Ranking nanobody variants against a YdhG-like domain-containing protein

Our target was a YdhG-like domain-containing protein, with this sequence: MTTVADYVASLQPPLRQLAEQLCALVDDALPEATGALWHGHPTWSLGERPGRRPVCLVKAHTSSVTFGLWRGKEVSDGSGRLRAGSRAMASVKLGDTSDLDHTLFTDWLRQAYSLEAK

The starting nanobody, numbered sequentially along its chain, was: QLQLVETGGGLVKPGGSLRLSCVVSGFSVSRYRMAWVRQAPGKELEWVSSIMSRSGFIYYEDSVKGRFTISTDNAKNTLYLQMSSLKPEDTAVYYCARVSGLINPPDAGYDHWGQGTQVTVSS

Folding the sequences together gives this model.
Amino acid sequence: MTTVADYVASLQPPLRQLAEQLCALVDDALPEATGALWHGHPTWSLGERPGRRPVCLVKAHTSSVTFGLWRGKEVSDGSGRLRAGSRAMASVKLGDTSDLDHTLFTDWLRQAYSLEAK
Amino acid sequence: QLQLVETGGGLVKPGGSLRLSCVVSGFSVSRYRMAWVRQAPGKELEWVSSIMSRSGFIYYEDSVKGRFTISTDNAKNTLYLQMSSLKPEDTAVYYCARVSGLINPPDAGYDHWGQGTQVTVSS
Repeated sequence: MTTVADYVASLQPPLRQLAEQLCALVDDALPEATGALWHGHPTWSLGERPGRRPVCLVKAHTSSVTFGLWRGKEVSDGSGRLRAGSRAMASVKLGDTSDLDHTLFTDWLRQAYSLEAK
Repeated sequence: QLQLVETGGGLVKPGGSLRLSCVVSGFSVSRYRMAWVRQAPGKELEWVSSIMSRSGFIYYEDSVKGRFTISTDNAKNTLYLQMSSLKPEDTAVYYCARVSGLINPPDAGYDHWGQGTQVTVSS
């Protein structure tokens, strides 16, 4: 398993469709970042290696997908969907494609990119 | 300035093959979703295939699956479409396009286009 697409293909439906759409959204929102597997899940990073200057991650669990932002506590989120985690991270848990919000998630990602690129 | 230049079109018999090339300058093909779209005489634009090469996602319209292969050569900053088992209904002008980063594939918009290359499959 070497690419983000390989990771997504390994998932059980219905999580495969959800992860595919979410990873495509991230790719489209972060042309400056490189998506790769780091610690066994997709991670988008600005540095030379996966996990260097990371921006966001996508991780599938048994029945959900976590979409996490390394600088998520500093992201303005009018929706209230981001939940604070450890350190500066915040994330949202997604159950199916109806939980995706392309405009909202793109806005989060552009903010997270700006924070990490400074 | 962004530029996309398609080549490789031509006249071919049914069952034949062609490889289309799109040489890109001004941005890296590896960092954006790239697409082939086509327009047959008297018809609307039809999405054919797309690729996000850095993440490995590749998609095809149902009628071309198994016959067409999209790829990139990142060192040459070039997008390809290998077409085989060509049919008269594949006759169209083929365009190389960059997919807008704000739109999902089913609703894809295109923000930069090439001039197109004509593919004609004789009946």

Every structure and every outcome you will meet here was predicted by computer, and none was measured.

The first step combined p.Arg54Phe and p.Tyr59His in the binder's CDR2, and it ranked far lower than the starting design. Arg54 had formed a salt bridge with target Asp27 and hydrogen bonds to the target backbone at Asp27, Leu30, Pro31 and Ala33, while Tyr59 had packed against and hydrogen-bonded to target Glu20. The variant could not be placed reliably. A phenyl ring can make none of arginine's polar bonds, but either swap could have caused the drop.

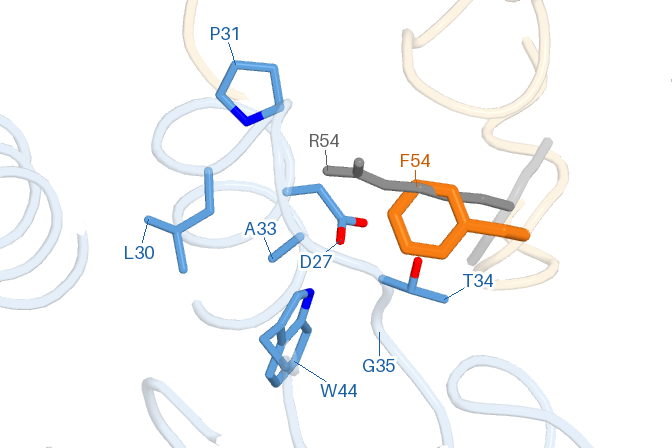
Binder p.Arg54Phe near target Asp27, Pro31 and Ala33, with the old side chain in gray, the new one in orange and target residues in blue. The close-ups each come from a single predicted structure, whose polar contacts are dashed; the text counts only contacts that most of the models share.

Next came p.Tyr32Phe in CDR1, which also ranked lower than the start. Tyr32 had rested against target Pro31, and with phenylalanine the binding mode became uncertain. The swap removed only a hydroxyl, so that packing contact did not explain the loss.

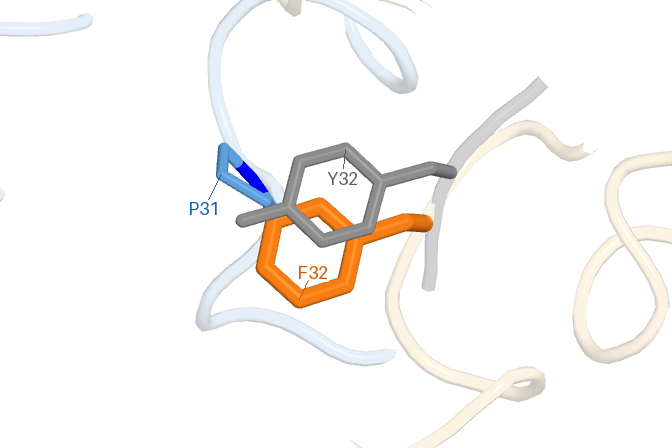
Binder p.Tyr32Phe beside target Pro31.

The third step paired p.Ser55Thr in CDR2 with p.Leu102Gly in CDR3, and predicted affinity was far higher. Thr55 kept serine's backbone-to-backbone hydrogen bond with target Ala5 and its hydrogen bond to target Asp27. With its extra methyl group, it also packed against the target's Val4, Asp27 and Gly35. Leu102 had only grazed target His102 and Thr106, whereas Gly102 made a backbone hydrogen bond to target Asp28, and binder Ile103 settled against target Ala24. Fuller packing and a more pliable loop may both have helped, though this step could not separate them. The variant became the parent sequence, the design on which further swaps were made and judged.

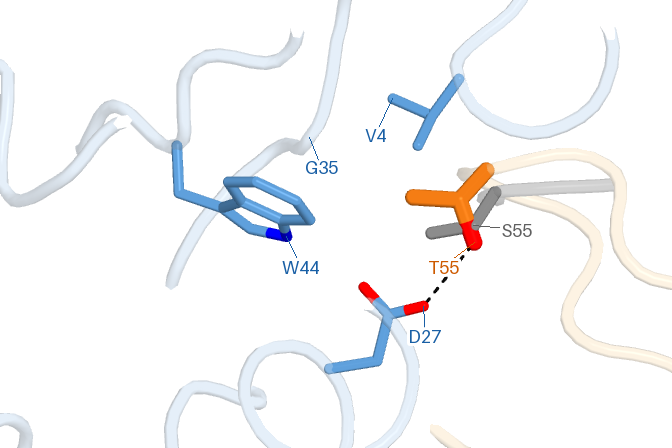
Binder p.Ser55Thr among target Val4, Asp27, Gly35 and Trp44.

On that background, p.Arg54Asn was predicted to stabilize the complex. In the parent sequence, Arg54 no longer held its original bonds and merely brushed target Thr34 and Gly35. Asn54 packed against Thr34 and hydrogen-bonded to the target backbone at Ala33 and Gly35, so a short amide apparently fitted this stretch better than a long charged chain. Nearby, binder Thr55 gained packing with target Trp44. Binder Arg31 gave up its bond to the backbone of target Pro31 and gained bonds to target Thr34 and the Ala33 backbone. Asn54 was carried forward.

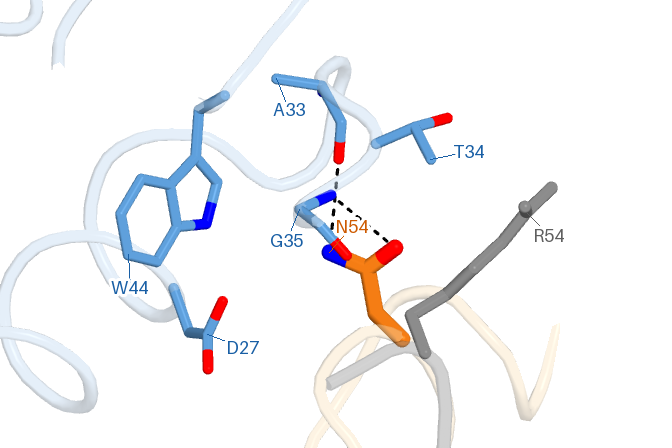
Binder p.Arg54Asn with target Ala33, Thr34 and Gly35.

With p.Arg31Leu in CDR1, the design ranked far lower than the parent sequence. Arg31 had been hydrogen-bonding to target Ala33 and Thr34, and the leucine variant had no dependable placement. Leucine's side chain cannot donate hydrogen bonds, which probably accounted for the loss.

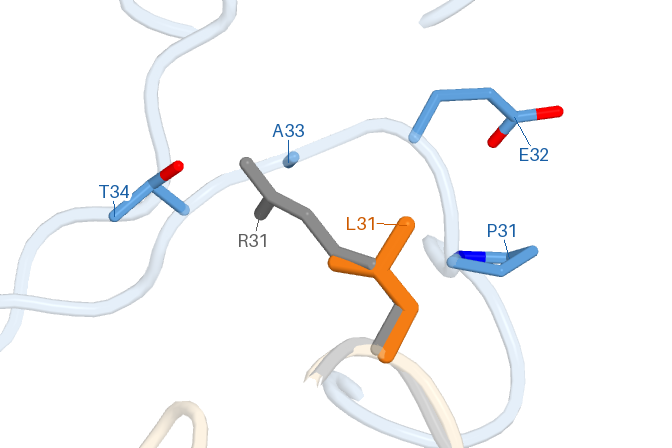
Binder p.Arg31Leu alongside target Pro31, Glu32, Ala33 and Thr34.

The neighboring swaps p.Asn54Leu and p.Thr55Lys were together predicted to destabilize the complex severely. No trustworthy arrangement emerged, so we can reason only from the old contacts. Leucine lacked the amide that had bonded to the target backbone, and a long, charged lysine probably fitted poorly where threonine had nestled against target Val4 and Trp44. Neither swap was kept.

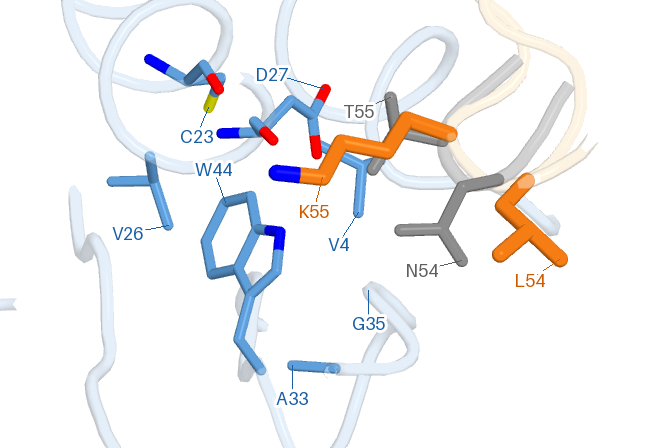
Binder p.Thr55Lys and p.Asn54Leu, laid onto the parent's pose, near target Val4, Asp27, Gly35 and Trp44.

Then p.Tyr59His was combined with p.Gly101Tyr, and predicted affinity was much lower. Tyr59 had engaged target Glu20, and Gly101 had made slight contact with target Asp28; the variant's position was left unresolved. The shorter histidine may have fallen short of Glu20, or tyrosine may have crowded CDR3. Both variants carrying His59 fared badly, but each carried another swap too.

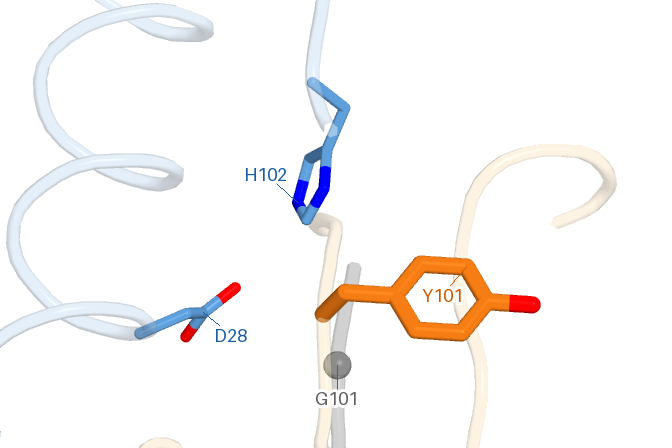
Binder p.Gly101Tyr with target Asp28 and His102.

The eighth step, p.Asn54Ile with p.Ile103Asn, ranked far lower as well. It put a hydrocarbon where Asn54 had bonded to the target backbone, and a polar amide where Ile103 had covered target Ala24. Either mismatch seemed plausible, but the predicted complex was too uncertain to show new contacts.

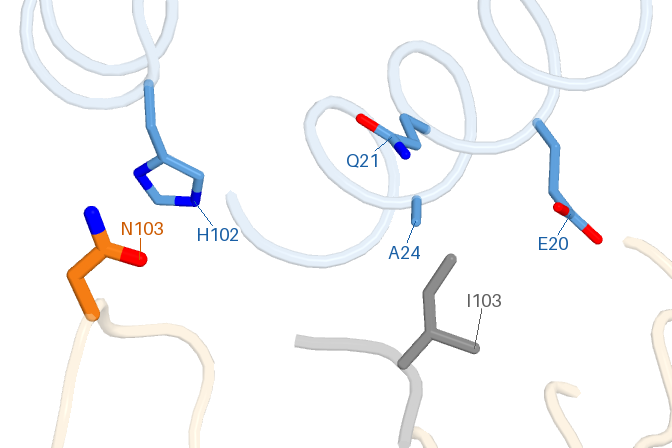
Binder p.Ile103Asn, laid onto the parent's pose, near target Glu20, Gln21 and Ala24.

Within CDR3, p.Gly102Lys and p.Ile103Val lowered predicted affinity sharply. Gly102's backbone hydrogen bond to target Asp28 gave way to a glancing contact from lysine, and Val103 held no steady contact where isoleucine had reached target Ala24. You might have expected lysine to pair with that aspartate, but no salt bridge appeared. Opposite charges need suitable geometry too. The parent sequence stayed as it was.

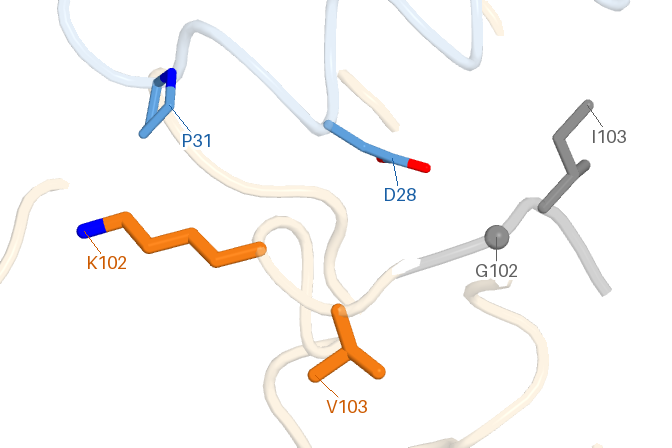
Binder p.Ile103Val and p.Gly102Lys near target Asp28 and Pro31, with the parent laid onto the variant's pose.

Another CDR3 pair, p.Asn104Tyr and p.Gly109Ser, ranked higher than the parent sequence. Neither original residue had been in steady contact with the target. Afterward, Tyr104 just skimmed target Glu20, Ser109 still had no lasting contact, and binder Gly102 actually lost its hydrogen bond to target Asp28. The contacts did not explain this gain. Both swaps passed into the parent sequence.

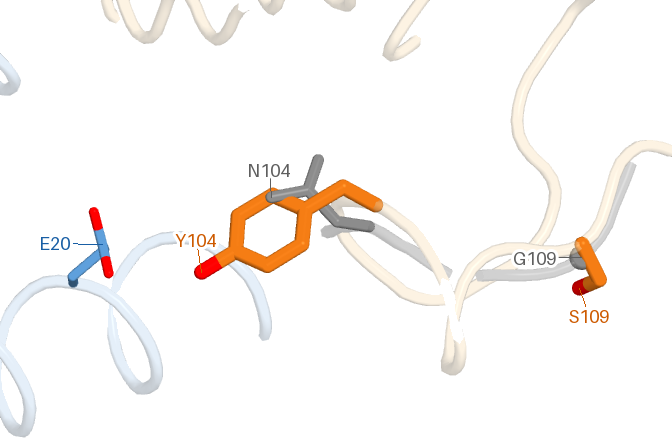
Binder p.Asn104Tyr and p.Gly109Ser, shown with target Glu20.

Back in CDR1, p.Arg33Gly was predicted to destabilize the complex greatly. Arg33 had formed a salt bridge with Asp28 on a target helix, and without that side chain the nanobody found no convincing position. The missing charge pair was the likely cause, perhaps along with glycine's extra flexibility.

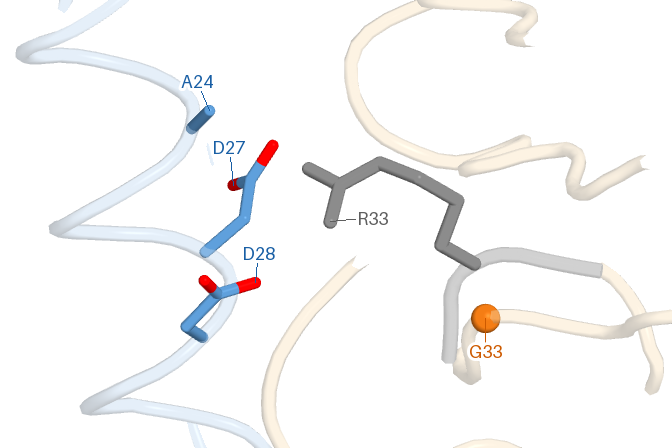
Binder p.Arg33Gly facing target Ala24, Asp27 and Asp28.

The twelfth step applied p.Arg31Leu to the updated parent sequence, and predicted affinity was lower. Arginine had packed against target Pro31 and bonded to target Ala33 and Thr34, while leucine only lightly met Pro31 and Ala33. This supported the earlier inference that a hydrophobic side chain could not stand in for those hydrogen bonds.

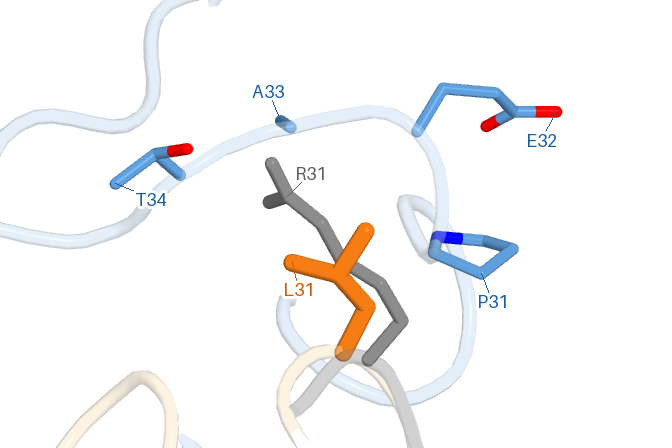
Binder p.Arg31Leu beside the target segment from Pro31 to Thr34.

Combining p.Asn54Tyr with p.Thr55Ser gave a much lower ranking. The resulting geometry was unreliable, but tyrosine may have been too large to copy asparagine's bonds to target Ala33 and Gly35, and serine lacked the methyl group that probably aided packing near target Val4 and Trp44. Notice that every aromatic or aliphatic residue tried at binder position 54 had done poorly, though always with a second swap.

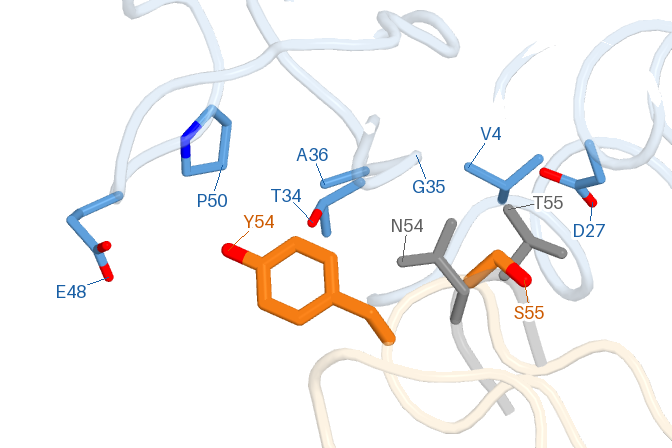
Binder p.Thr55Ser and p.Asn54Tyr near target Val4, Asp27, Thr34 and Gly35.

For p.Tyr32Ile with p.Thr55Lys, predicted affinity fell steeply. The pair removed the ring lying against target Pro31 and again put lysine in threonine's snug site, leaving no well-defined complex. Crowding at position 55 would fit both lysine variants, although neither isolated it.

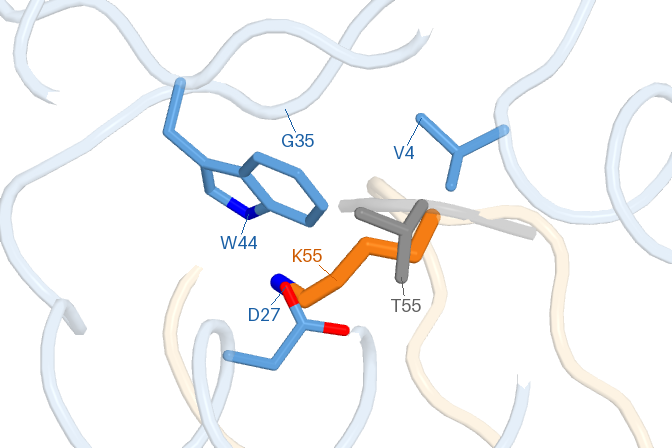
Binder p.Thr55Lys, laid onto the parent's pose, among target Val4, Asp27, Gly35 and Trp44.

The swap p.Arg33Glu ranked far lower than the parent sequence. The salt bridge to target Asp28 disappeared, and the nanobody sat differently, with Glu33 pairing with target Lys59. Repulsion from Asp28 may have prompted the move. Together with the glycine result, this suggested that the original charge pair mattered, and that a salt bridge elsewhere was no substitute.

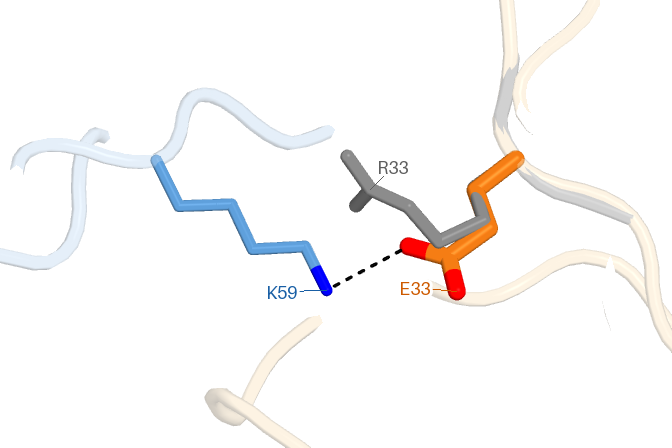
Binder p.Arg33Glu and target Lys59, with the parent laid onto the variant's pose.

In CDR2, p.Phe57Val was predicted to be strongly destabilizing. The phenyl ring had spread over a nonpolar patch formed by the target's helical residues Val4, Ala5, Val8 and Cys23. With valine, no credible binding mode remained. Valine is hydrophobic too, but it was probably too small to span the patch.

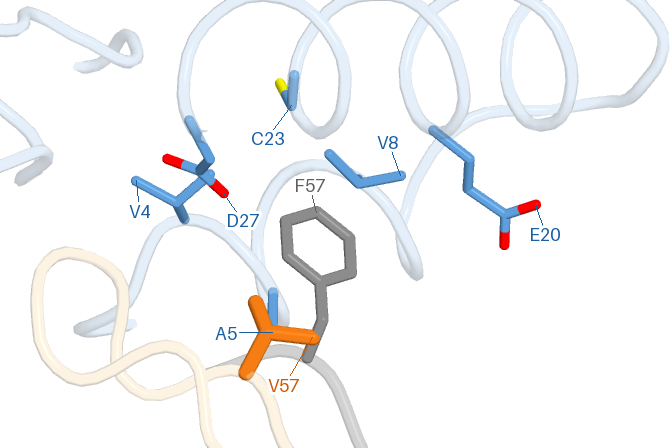
Binder p.Phe57Val against target Val4, Ala5, Val8 and Cys23.

When p.Arg31Asn came with p.Gly102Asn, the design ranked far lower. Its contacts could not be assigned with confidence. Asparagine can donate hydrogen bonds, but at position 31 it may have lacked arginine's reach toward target Ala33 and Thr34. At position 102 it added bulk where glycine had lain close to target Asp28.

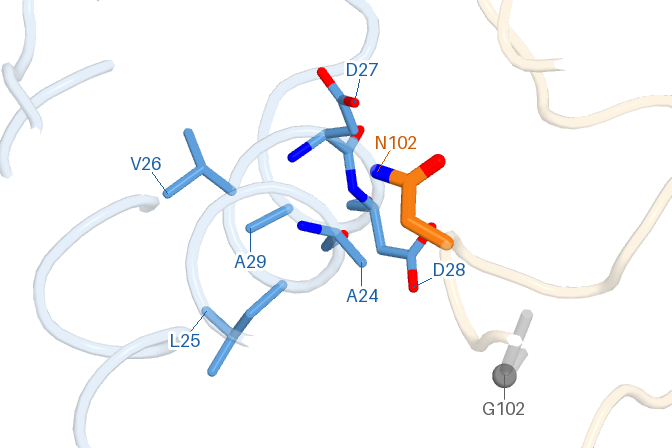
Binder p.Gly102Asn, laid onto the parent's pose, beside the target segment from Ala24 to Ala29.

The pair p.Arg31Tyr and p.Met52Arg gave much lower predicted affinity. Again the placement was doubtful. A rigid tyrosine probably could not reproduce Arg31's bonds to target Ala33 and Thr34. Met52 had packed against target Asp27, and offering that acid a positive charge did not rescue the pair, although Arg52's own effect remained unknown.

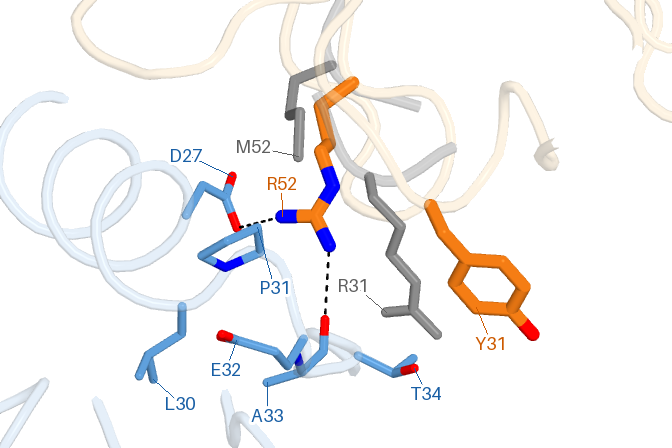
Binder p.Met52Arg and p.Arg31Tyr near target Asp27, Pro31, Ala33 and Thr34.

The best design overall was therefore the parent sequence from the tenth step, carrying p.Arg54Asn, p.Ser55Thr, p.Leu102Gly, p.Asn104Tyr and p.Gly109Ser. It ranked far higher than the start, and its interface was predicted with confidence.

Its sequence was: QLQLVETGGGLVKPGGSLRLSCVVSGFSVSRYRMAWVRQAPGKELEWVSSIMSNTGFIYYEDSVKGRFTISTDNAKNTLYLQMSSLKPEDTAVYYCARVSGGIYPPDASYDHWGQGTQVTVSS

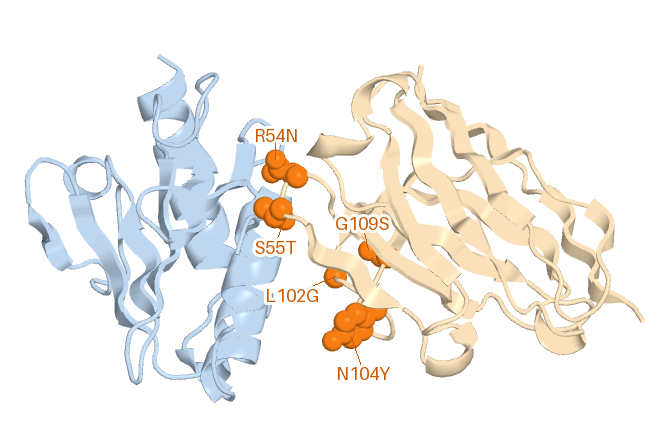
The whole final complex, with the target in pale blue, the binder in pale orange and side chains that differ from the start as orange spheres.

So what did this target want from a binder? In CDR2, the predictions favored a short amide, Asn54, for the target backbone at Ala33 and Gly35, and a compact Thr55 that bonded to target Asp27 while packing against Val4 and Trp44. They favored a broad ring, Phe57, over the nonpolar helical patch. Binder Met52 and Tyr59 met target Asp27 and Glu20, respectively, though neither was changed alone. In CDR1, they favored Arg31 as a long hydrogen-bond donor to target Ala33 and Thr34, Tyr32 against target Pro31, and a positive Arg33 opposite target Asp28. In CDR3, where all the evidence came from paired swaps, they favored glycines at 101 and 102, Ile103 against target Ala24 and, for unclear reasons, Tyr104 with Ser109.

The clearest things to avoid in the binder were removing or reversing the charge at 33, putting leucine at 31, dropping the hydroxyl at 32 and shrinking the side chain at 57. With less certainty, the predictions also disfavored bulky hydrophobic residues at 54, lysine at 55, histidine at 59 and larger side chains at 101 and 102.